# Nanobody mutations against ribosomal protein bS18

The target is small ribosomal subunit protein bS18 from Candidatus Berkelbacteria.

Target sequence, possibly a single domain: MRKKCIFCQHKVTAIDFKETALLGRFLSSWAKIKPARENGTCAKHQRKLKLAIKNARFMGLMPFTKG

Starting nanobody, numbered sequentially along the chain: QVQLQESGGGLVQAGGSLRLSCAASGNTSGLLVMGWYRQAPGKERELVASIFIGGGTNYADSVKGRFTISRDNAKNTVYLQMNSLKPEDTAVYYCAAIDVRLLRSLRVGEESYNYWGQGTQVTVSS

Folding the sequences together gives this model.
């Protein structure tokens, strides 16, 4: 199987904001969302990842940026 | 540490069925993907099927429609139902898993799998 976005490989259509262990891997030490190239996501799933992190932050499950 | 233990392999006639099981134990809370690879003698190990924690699946083209992967998160167990078996399915089947805590990138391949079982032999006779 060739390397590609894990979400594409598994036909993931939505990223669950309650999957905080997954989402946390893709924040920097300053709690900023890592770019798609650094994460290894395709553009579509990077946008879905960003949305899931935004929702998790809104629900109090993950920190906002620290500055 | 996570340990993976396969079971369910054996000898079966072509056209038959087998169900493989893989139980994970240890610190299993971060297992993002579980799946099956196989290696026939003299060939490279290849992905057979994998399943995302949320239920999404991935199958090799050679097994689509014949094999079904499923996951019981409560038991930390993944299953591979293998139907319509062919002699070319003969291989050692390895359970493998990706730990989200050890991932460096979401572009994944075989090298991204952190944990591997010892393998179970599946032999399909004609």
């Amino acid at each position: 199987m060739r390397k590609k976005c894990i979400f594409c490989q598994h036909k993931v259509t939505a990223i669950d904001f309650k999957e905080t262990a997954l989402l946390g891997r893709f924040l920097s030490s300053w709690a900023k969302i890592k770019p798609a190239r650094e994460n290894g996501t395709c553009a579509k799933h990077q946008r879905k990842l960003k949305l899931a992190i935004k929702n998790a932050r809104f629900m109090g499950l993950m920190p906002f940026t620290k500055g | 540490q996570v340990q993976l233990q396969e079971s369910g392999g054996g000898l079966v006639q072509a056209g038959g069925s087998l169900r493989l099981s893989c139980a994970a134990s240890g610190n299993t809370s971060g297992l993002l993907v579980m799946g099956w690879y196989r290696q026939a003698p003299g060939k490279e190990r290849e992905l057979v099927a994998s399943i995302f924690i949320g239920g999404g699946t991935n199958y090799a083209d050679s097994v689509k429609g014949r094999f079904t992967i499923s996951r019981d998160n409560a038991k930390n167990t993944v299953y591979l139902q293998m139907n319509s078996l062919k002699p070319e399915d003969t291989a050692v089947y390895y359970c493998a898993a990706i730990d989200v805590r050890l991932l460096r990138s979401l572009r994944v391949g075989e090298e991204s799998y952190n944990y591997w079982g010892q393998g179970t032999q599946v032999t399909v006779s004609s």

All structures and binding effects described here are computed predictions, with no experimental measurement behind them.

1. What does p.Leu106Met do in the nanobody's CDR3 loop? Predicted affinity rises, and this design becomes the baseline. Like leucine, methionine lies against target Ile6, Phe7, Phe26 and Thr41, and its backbone hydrogen-bonds to those of target Ile6 and Asn39. Since the partners are unchanged, the gain may come from a more flexible side chain fitting this largely hydrophobic patch better.

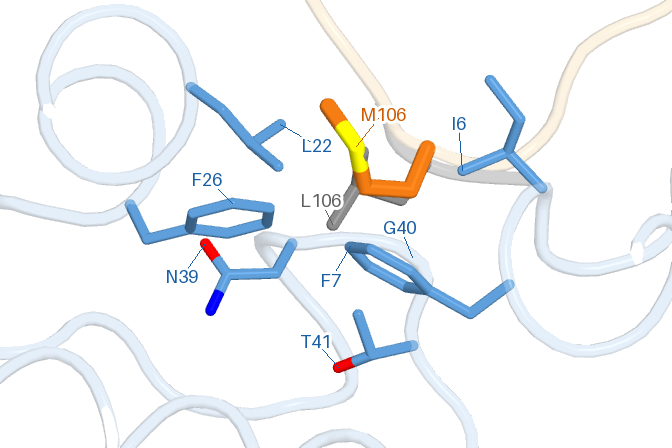
The p.Leu106Met site, with the old side chain in gray, the new one in orange and target residues, including Ile6, Phe7, Phe26 and Thr41, in blue. Here and below, any dashes link polar atoms that lie close in one sampled model; the text counts only contacts that most of the models share.

2. How does p.Ser29Asn in CDR1 compare with the baseline? Predicted affinity holds about steady, so serine stays. Neither residue makes lasting contact with the target in this pose, which probably explains the indifference.

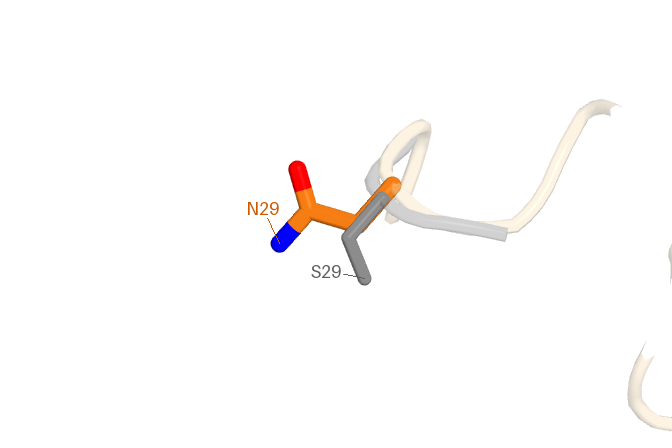
The p.Ser29Asn site, with no target residue near enough to draw.

3. What follows when p.Ile53Phe in CDR2 joins p.Met106Leu and p.Arg107Trp in CDR3? Predicted affinity falls, and none is kept. Binder residues 53 and 106 retain their partners. Trp107 removes a positive charge near target Arg2, rests against target Lys3 and Lys4, and hydrogen-bonds to the target backbone, while binder Val100 loses target Ala21. Undoing the methionine plausibly contributes to the fall, but this step cannot separate the three mutations.

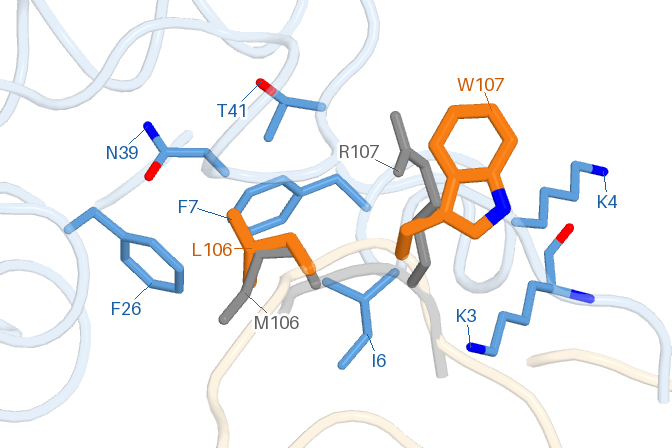
Mutations p.Met106Leu and p.Arg107Trp among target residues including Lys3, Lys4, Ile6 and Phe26.

4. And what of p.Ile53Ser with p.Met106Leu and p.Arg107Tyr? Again predicted affinity falls, leaving the baseline in place. Binder Ser53 only grazes target Glu19, where isoleucine sat snugly, and binder Thr57 loses its backbone hydrogen bond with target His10. Tyr107 spreads over target Lys3, Lys4, Cys5, Gly40 and Thr41. Both aromatic replacements at 107 therefore add contacts without rescuing a combination that restores Leu106.

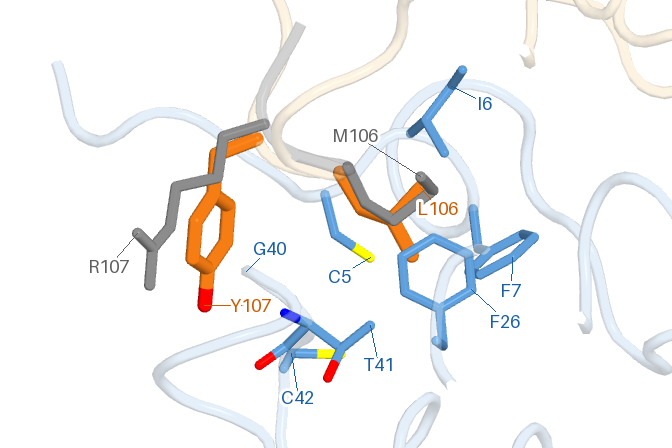
Mutations p.Met106Leu and p.Arg107Tyr with nearby target residues, including Cys5, Phe7, Gly40 and Thr41.

5. What does p.Ile53Phe do alone? It leaves predicted affinity about the same and is not adopted. Phenylalanine leans on target Glu19 just as isoleucine does, finding no new partner for its ring. This suggests that the fall in step 3 owes more to the CDR3 mutations.

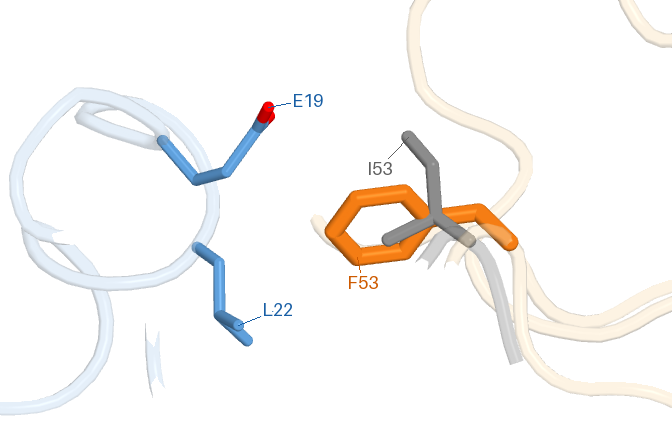
The p.Ile53Phe site beside target Glu19 and Leu22.

6. How does CDR2 respond to p.Asn58Asp? There is no clear change in predicted affinity, and asparagine remains. Aspartate gains a hydrogen bond to target Gln9 but gives up contact with target His10. Elsewhere, binder Arg107 gains a hydrogen bond while binder Thr57 and Val108 lose bonds to His10 and Gln9, so gains and losses may cancel.

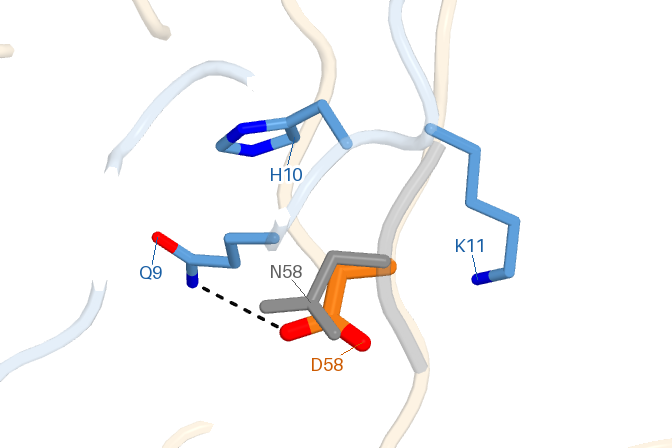
The p.Asn58Asp site with target Gln9, His10 and Lys11.

7. What happens when p.Gly54Leu adds a side chain to CDR2? Predicted affinity falls, so the baseline keeps glycine. Leucine reaches target Glu19, where glycine had no stable contact. Binder Phe52 also gains target Ile6, while binder Val100 loses target Ala21. A charged glutamate alone may be a poor partner for a hydrophobic side chain.

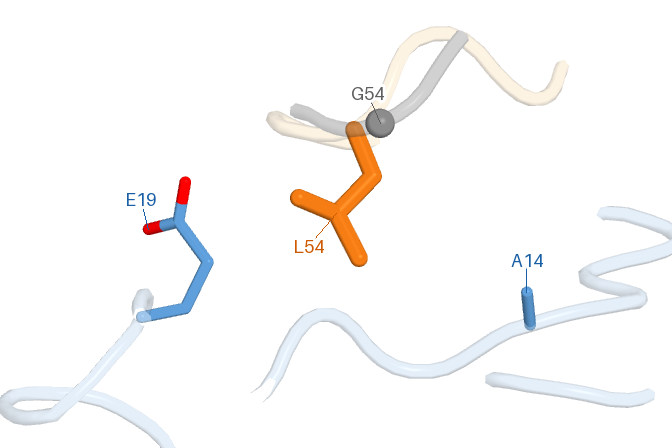
The p.Gly54Leu site near target Ala14 and Glu19.

8. What is the effect of p.Phe52Tyr in CDR2? Predicted affinity is essentially unchanged, and phenylalanine stays. Either ring sits against target Phe7, His10 and Val12. The site seems to tolerate the added hydroxyl, although binder Thr57 loses its backbone bond to His10.

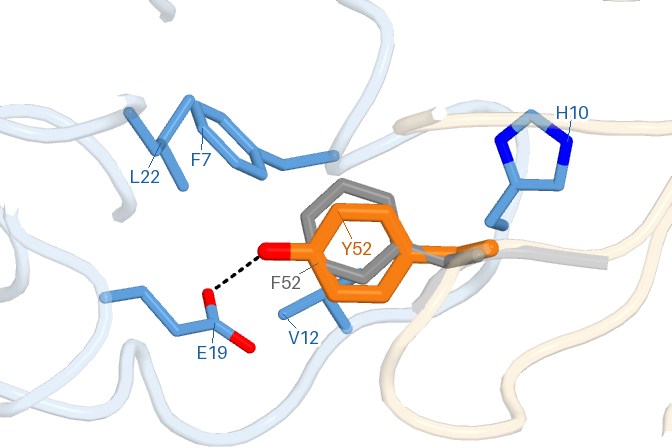
The p.Phe52Tyr site among target residues including Phe7, His10 and Val12.

9. How do p.Leu32His, p.Val100Leu and p.Met106Trp fare together? Predicted affinity falls sharply, and the set is dropped. In the baseline, these binder positions cover hydrophobic target residues including Ile6, Phe7, Leu22 and Phe26. The mutant cannot be placed reliably on the target, so there are no new contacts to compare. Added polarity and bulk may disrupt the fit, but no single mutation can be blamed.

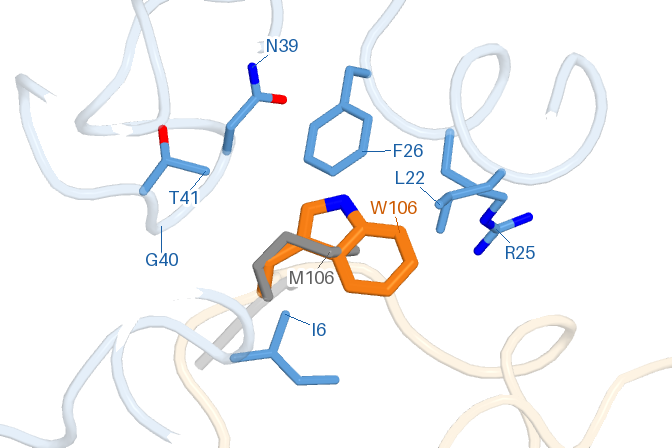
The p.Met106Trp site with target residues including Ile6, Leu22, Phe26 and Thr41.

10. What comes of combining p.Gly54Leu, p.Gly56Asn and p.Arg107Glu? Predicted affinity rises sharply, and all three enter the baseline. The nanobody settles into a different pose, where Leu54 reaches target Leu22 as well as Glu19, and Asn56 lies against target His10 and Val12. Glu107 meets target Lys3 and Lys4, plausibly suiting that basic stretch better than arginine. The backbones of binder Ser29 and Leu31 now hydrogen-bond to target Arg25, though binder Thr57 and Asn58 let go of His10. Leu54 alone is unfavorable in step 7, so the credit belongs to the combination.

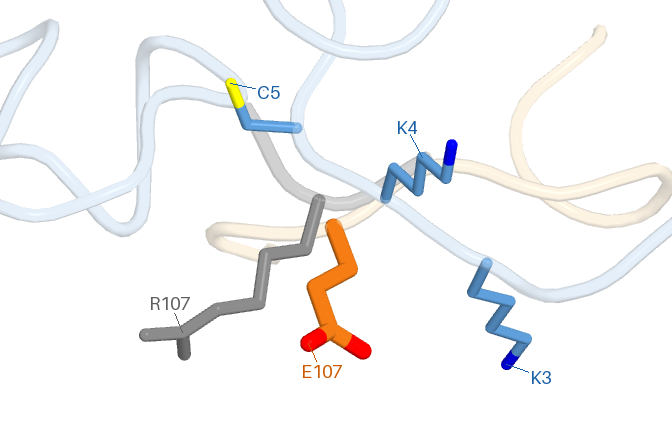
The p.Arg107Glu site by target Lys3, Lys4 and Cys5, with the old binder overlaid on the new pose.

11. What does p.Val100Leu in CDR3 do by itself? It brings a steep fall in predicted affinity, and valine is retained. Valine rests on target Arg25 and Phe26, whereas leucine contacts Leu22 and Arg25 in a shifted pose. Arg25 now bonds to the CDR3 backbone and loses binder Ser29, Leu31 and Leu32. The longer side chain apparently does not fit the arrangement reached in step 10.

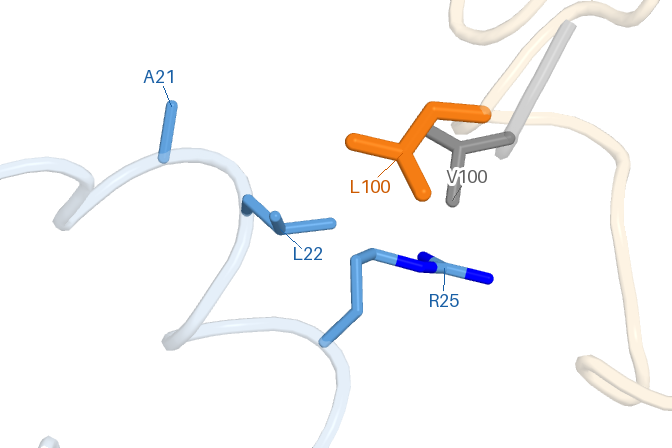
The p.Val100Leu site by target Ala21, Leu22 and Arg25, with the old binder overlaid on the new pose.

12. Where does p.Tyr59Lys in CDR2 leave the design? Predicted affinity stays about level, and the mutation is not carried forward. Tyrosine only brushes target Met1 and lysine has no lasting partner, so this position probably contributes little.

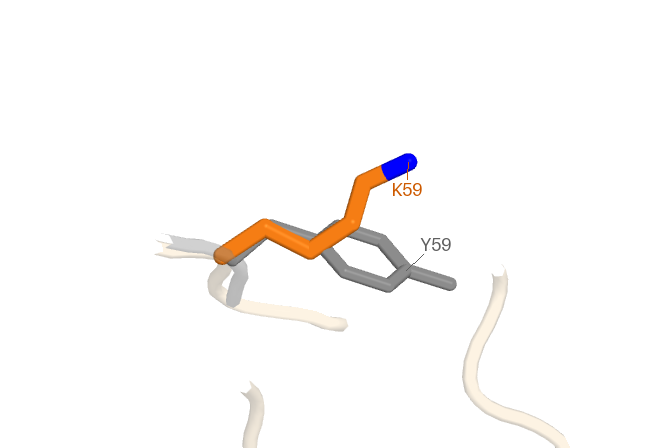
The p.Tyr59Lys site, with no target residue within drawing distance.

13. What results from p.Gly30Tyr, p.Leu54Val and p.Gly109Asp, one in each CDR? Predicted affinity falls a long way, and the baseline stands. Binder Tyr30 gains target Ala21 and binder Asp109 meets target Lys3, but the shorter Val54 loses target Leu22 and scarcely reaches Glu19. The pose moves, and the CDR1 hydrogen bonds to target Arg25 disappear, as in step 11. That loss may matter more than the new contacts, though which mutation causes it is unresolved.

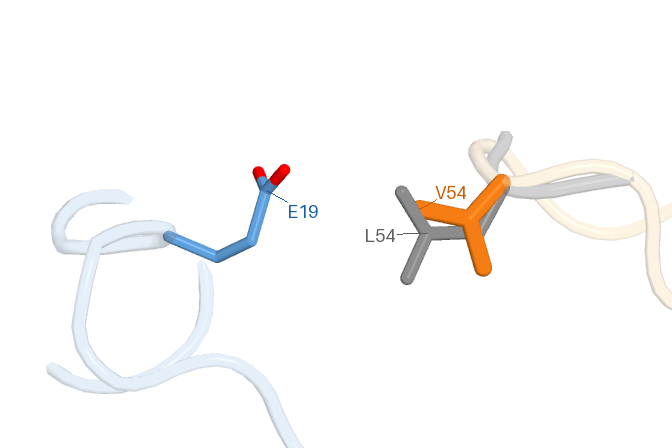
The p.Leu54Val site by target Glu19, with the old binder overlaid on the new pose.

14. How does p.Asn58Asp behave on the current baseline? Predicted affinity again hardly moves, so asparagine stays. Aspartate keeps contact with target Gln9 and forms a salt bridge with target Lys11. Meanwhile binder Leu47 loses target Met1 and binder Val108 loses its bond to Gln9, which may offset the charge pairing.

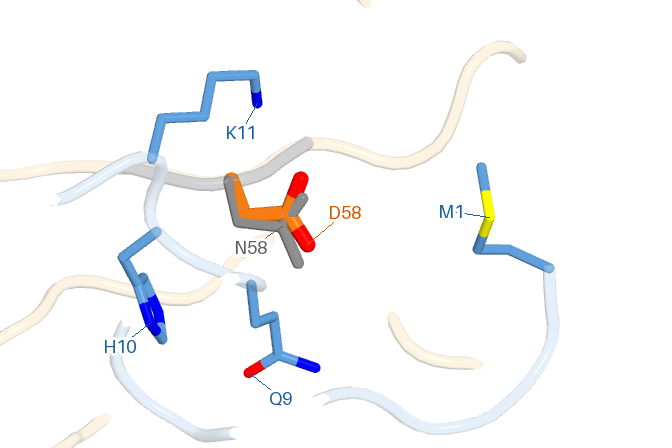
The p.Asn58Asp site with target Met1, Gln9, His10 and Lys11.

15. How does p.Ile53Phe behave on this same baseline? Predicted affinity rises, and phenylalanine joins the baseline. Isoleucine here touches only target Arg25, while the ring spans Ala21, Leu22 and Arg25. Binder Val100 gains a backbone hydrogen bond to target Lys34, and binder Leu32 loses Arg25. The contrast with step 5 suggests that the changed pose puts a more hydrophobic surface within the ring's reach.

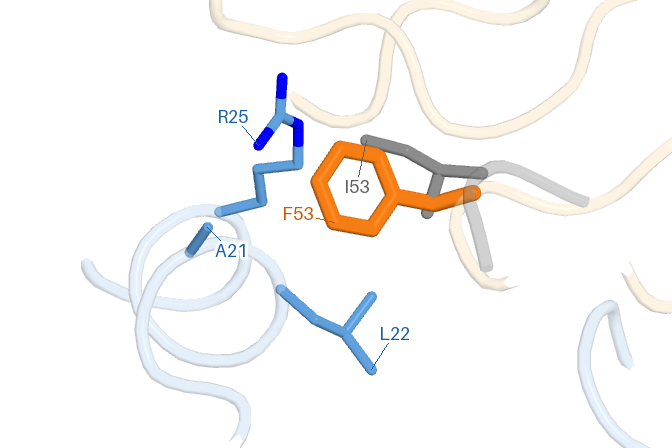
The p.Ile53Phe site against target Ala21, Leu22 and Arg25.

16. With CDR1 now bonded to target Arg25, what does p.Ser29Asn do? Predicted affinity remains much the same, and serine is kept. The bond to Arg25 comes from the binder's backbone, and asparagine preserves it. Binder Val100 loses its bond to target Lys34 at no evident cost.

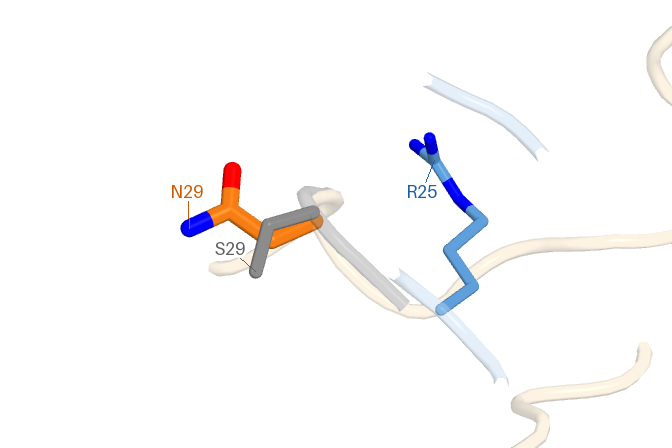
The p.Ser29Asn site beside target Arg25.

17. What about p.Ser29Val at the same position? Predicted affinity falls steeply, so serine stays. Valine has no lasting target contact, the pose shifts, and neither binder residue 29 nor Leu31 bonds to target Arg25. Binder Leu32 also loses target Phe26. Since serine and asparagine both serve, the hydrophobic, beta-branched valine may disfavor the loop shape that presents the backbone to Arg25.

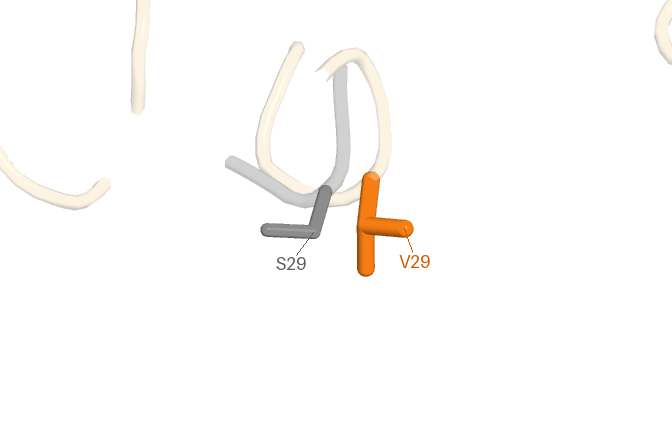
The p.Ser29Val site, with the old binder overlaid on the new pose and no target residue near enough to draw.

The best design overall is the baseline from step 15, which carries p.Ile53Phe, p.Gly54Leu, p.Gly56Asn, p.Leu106Met and p.Arg107Glu. Its predicted affinity is far above that of the starting nanobody, and its interface is modelled with confidence.

Final sequence: QVQLQESGGGLVQAGGSLRLSCAASGNTSGLLVMGWYRQAPGKERELVASIFFLGNTNYADSVKGRFTISRDNAKNTVYLQMNSLKPEDTAVYYCAAIDVRLLRSMEVGEESYNYWGQGTQVTVSS

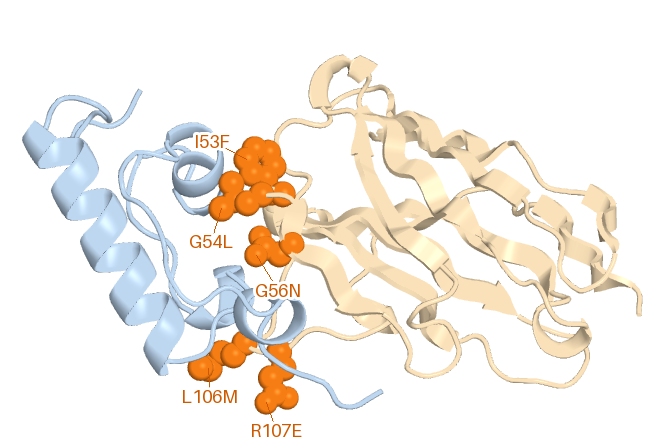
The whole final complex, with the target in pale blue, the binder in pale orange and side chains that differ from the start as orange spheres.

Against this target, the predictions favor hydrophobic coverage of target Ile6, Phe7, Leu22 and Phe26, supplied by binder Leu32, Val33, Phe52, Phe53, Leu54, Ile98 and Val100. Position 52 accepts either aromatic ring tried, and position 100 prefers compact valine to leucine. Methionine is favored over leucine at binder position 106, although in the final model it lies against target Ala36, Arg37 and Cys42, away from its earlier partners.

Around this patch, the favored design sets acidic binder Glu107 and Glu111 against the target's basic Lys3 and Lys4 stretch, where binder Val108 pairs backbone to backbone. Binder Ser50 hydrogen-bonds to target His10. A small polar residue at binder position 29 appears to help the CDR1 backbone hold target Arg25.

The predictions argue most strongly against disturbing that hold, since every step that loses it shows a large fall. They also favor keeping binder Leu54, Asn56 and Glu107 as a set, because Leu54 alone lowers predicted affinity and Phe53 raises it only once the set is in place.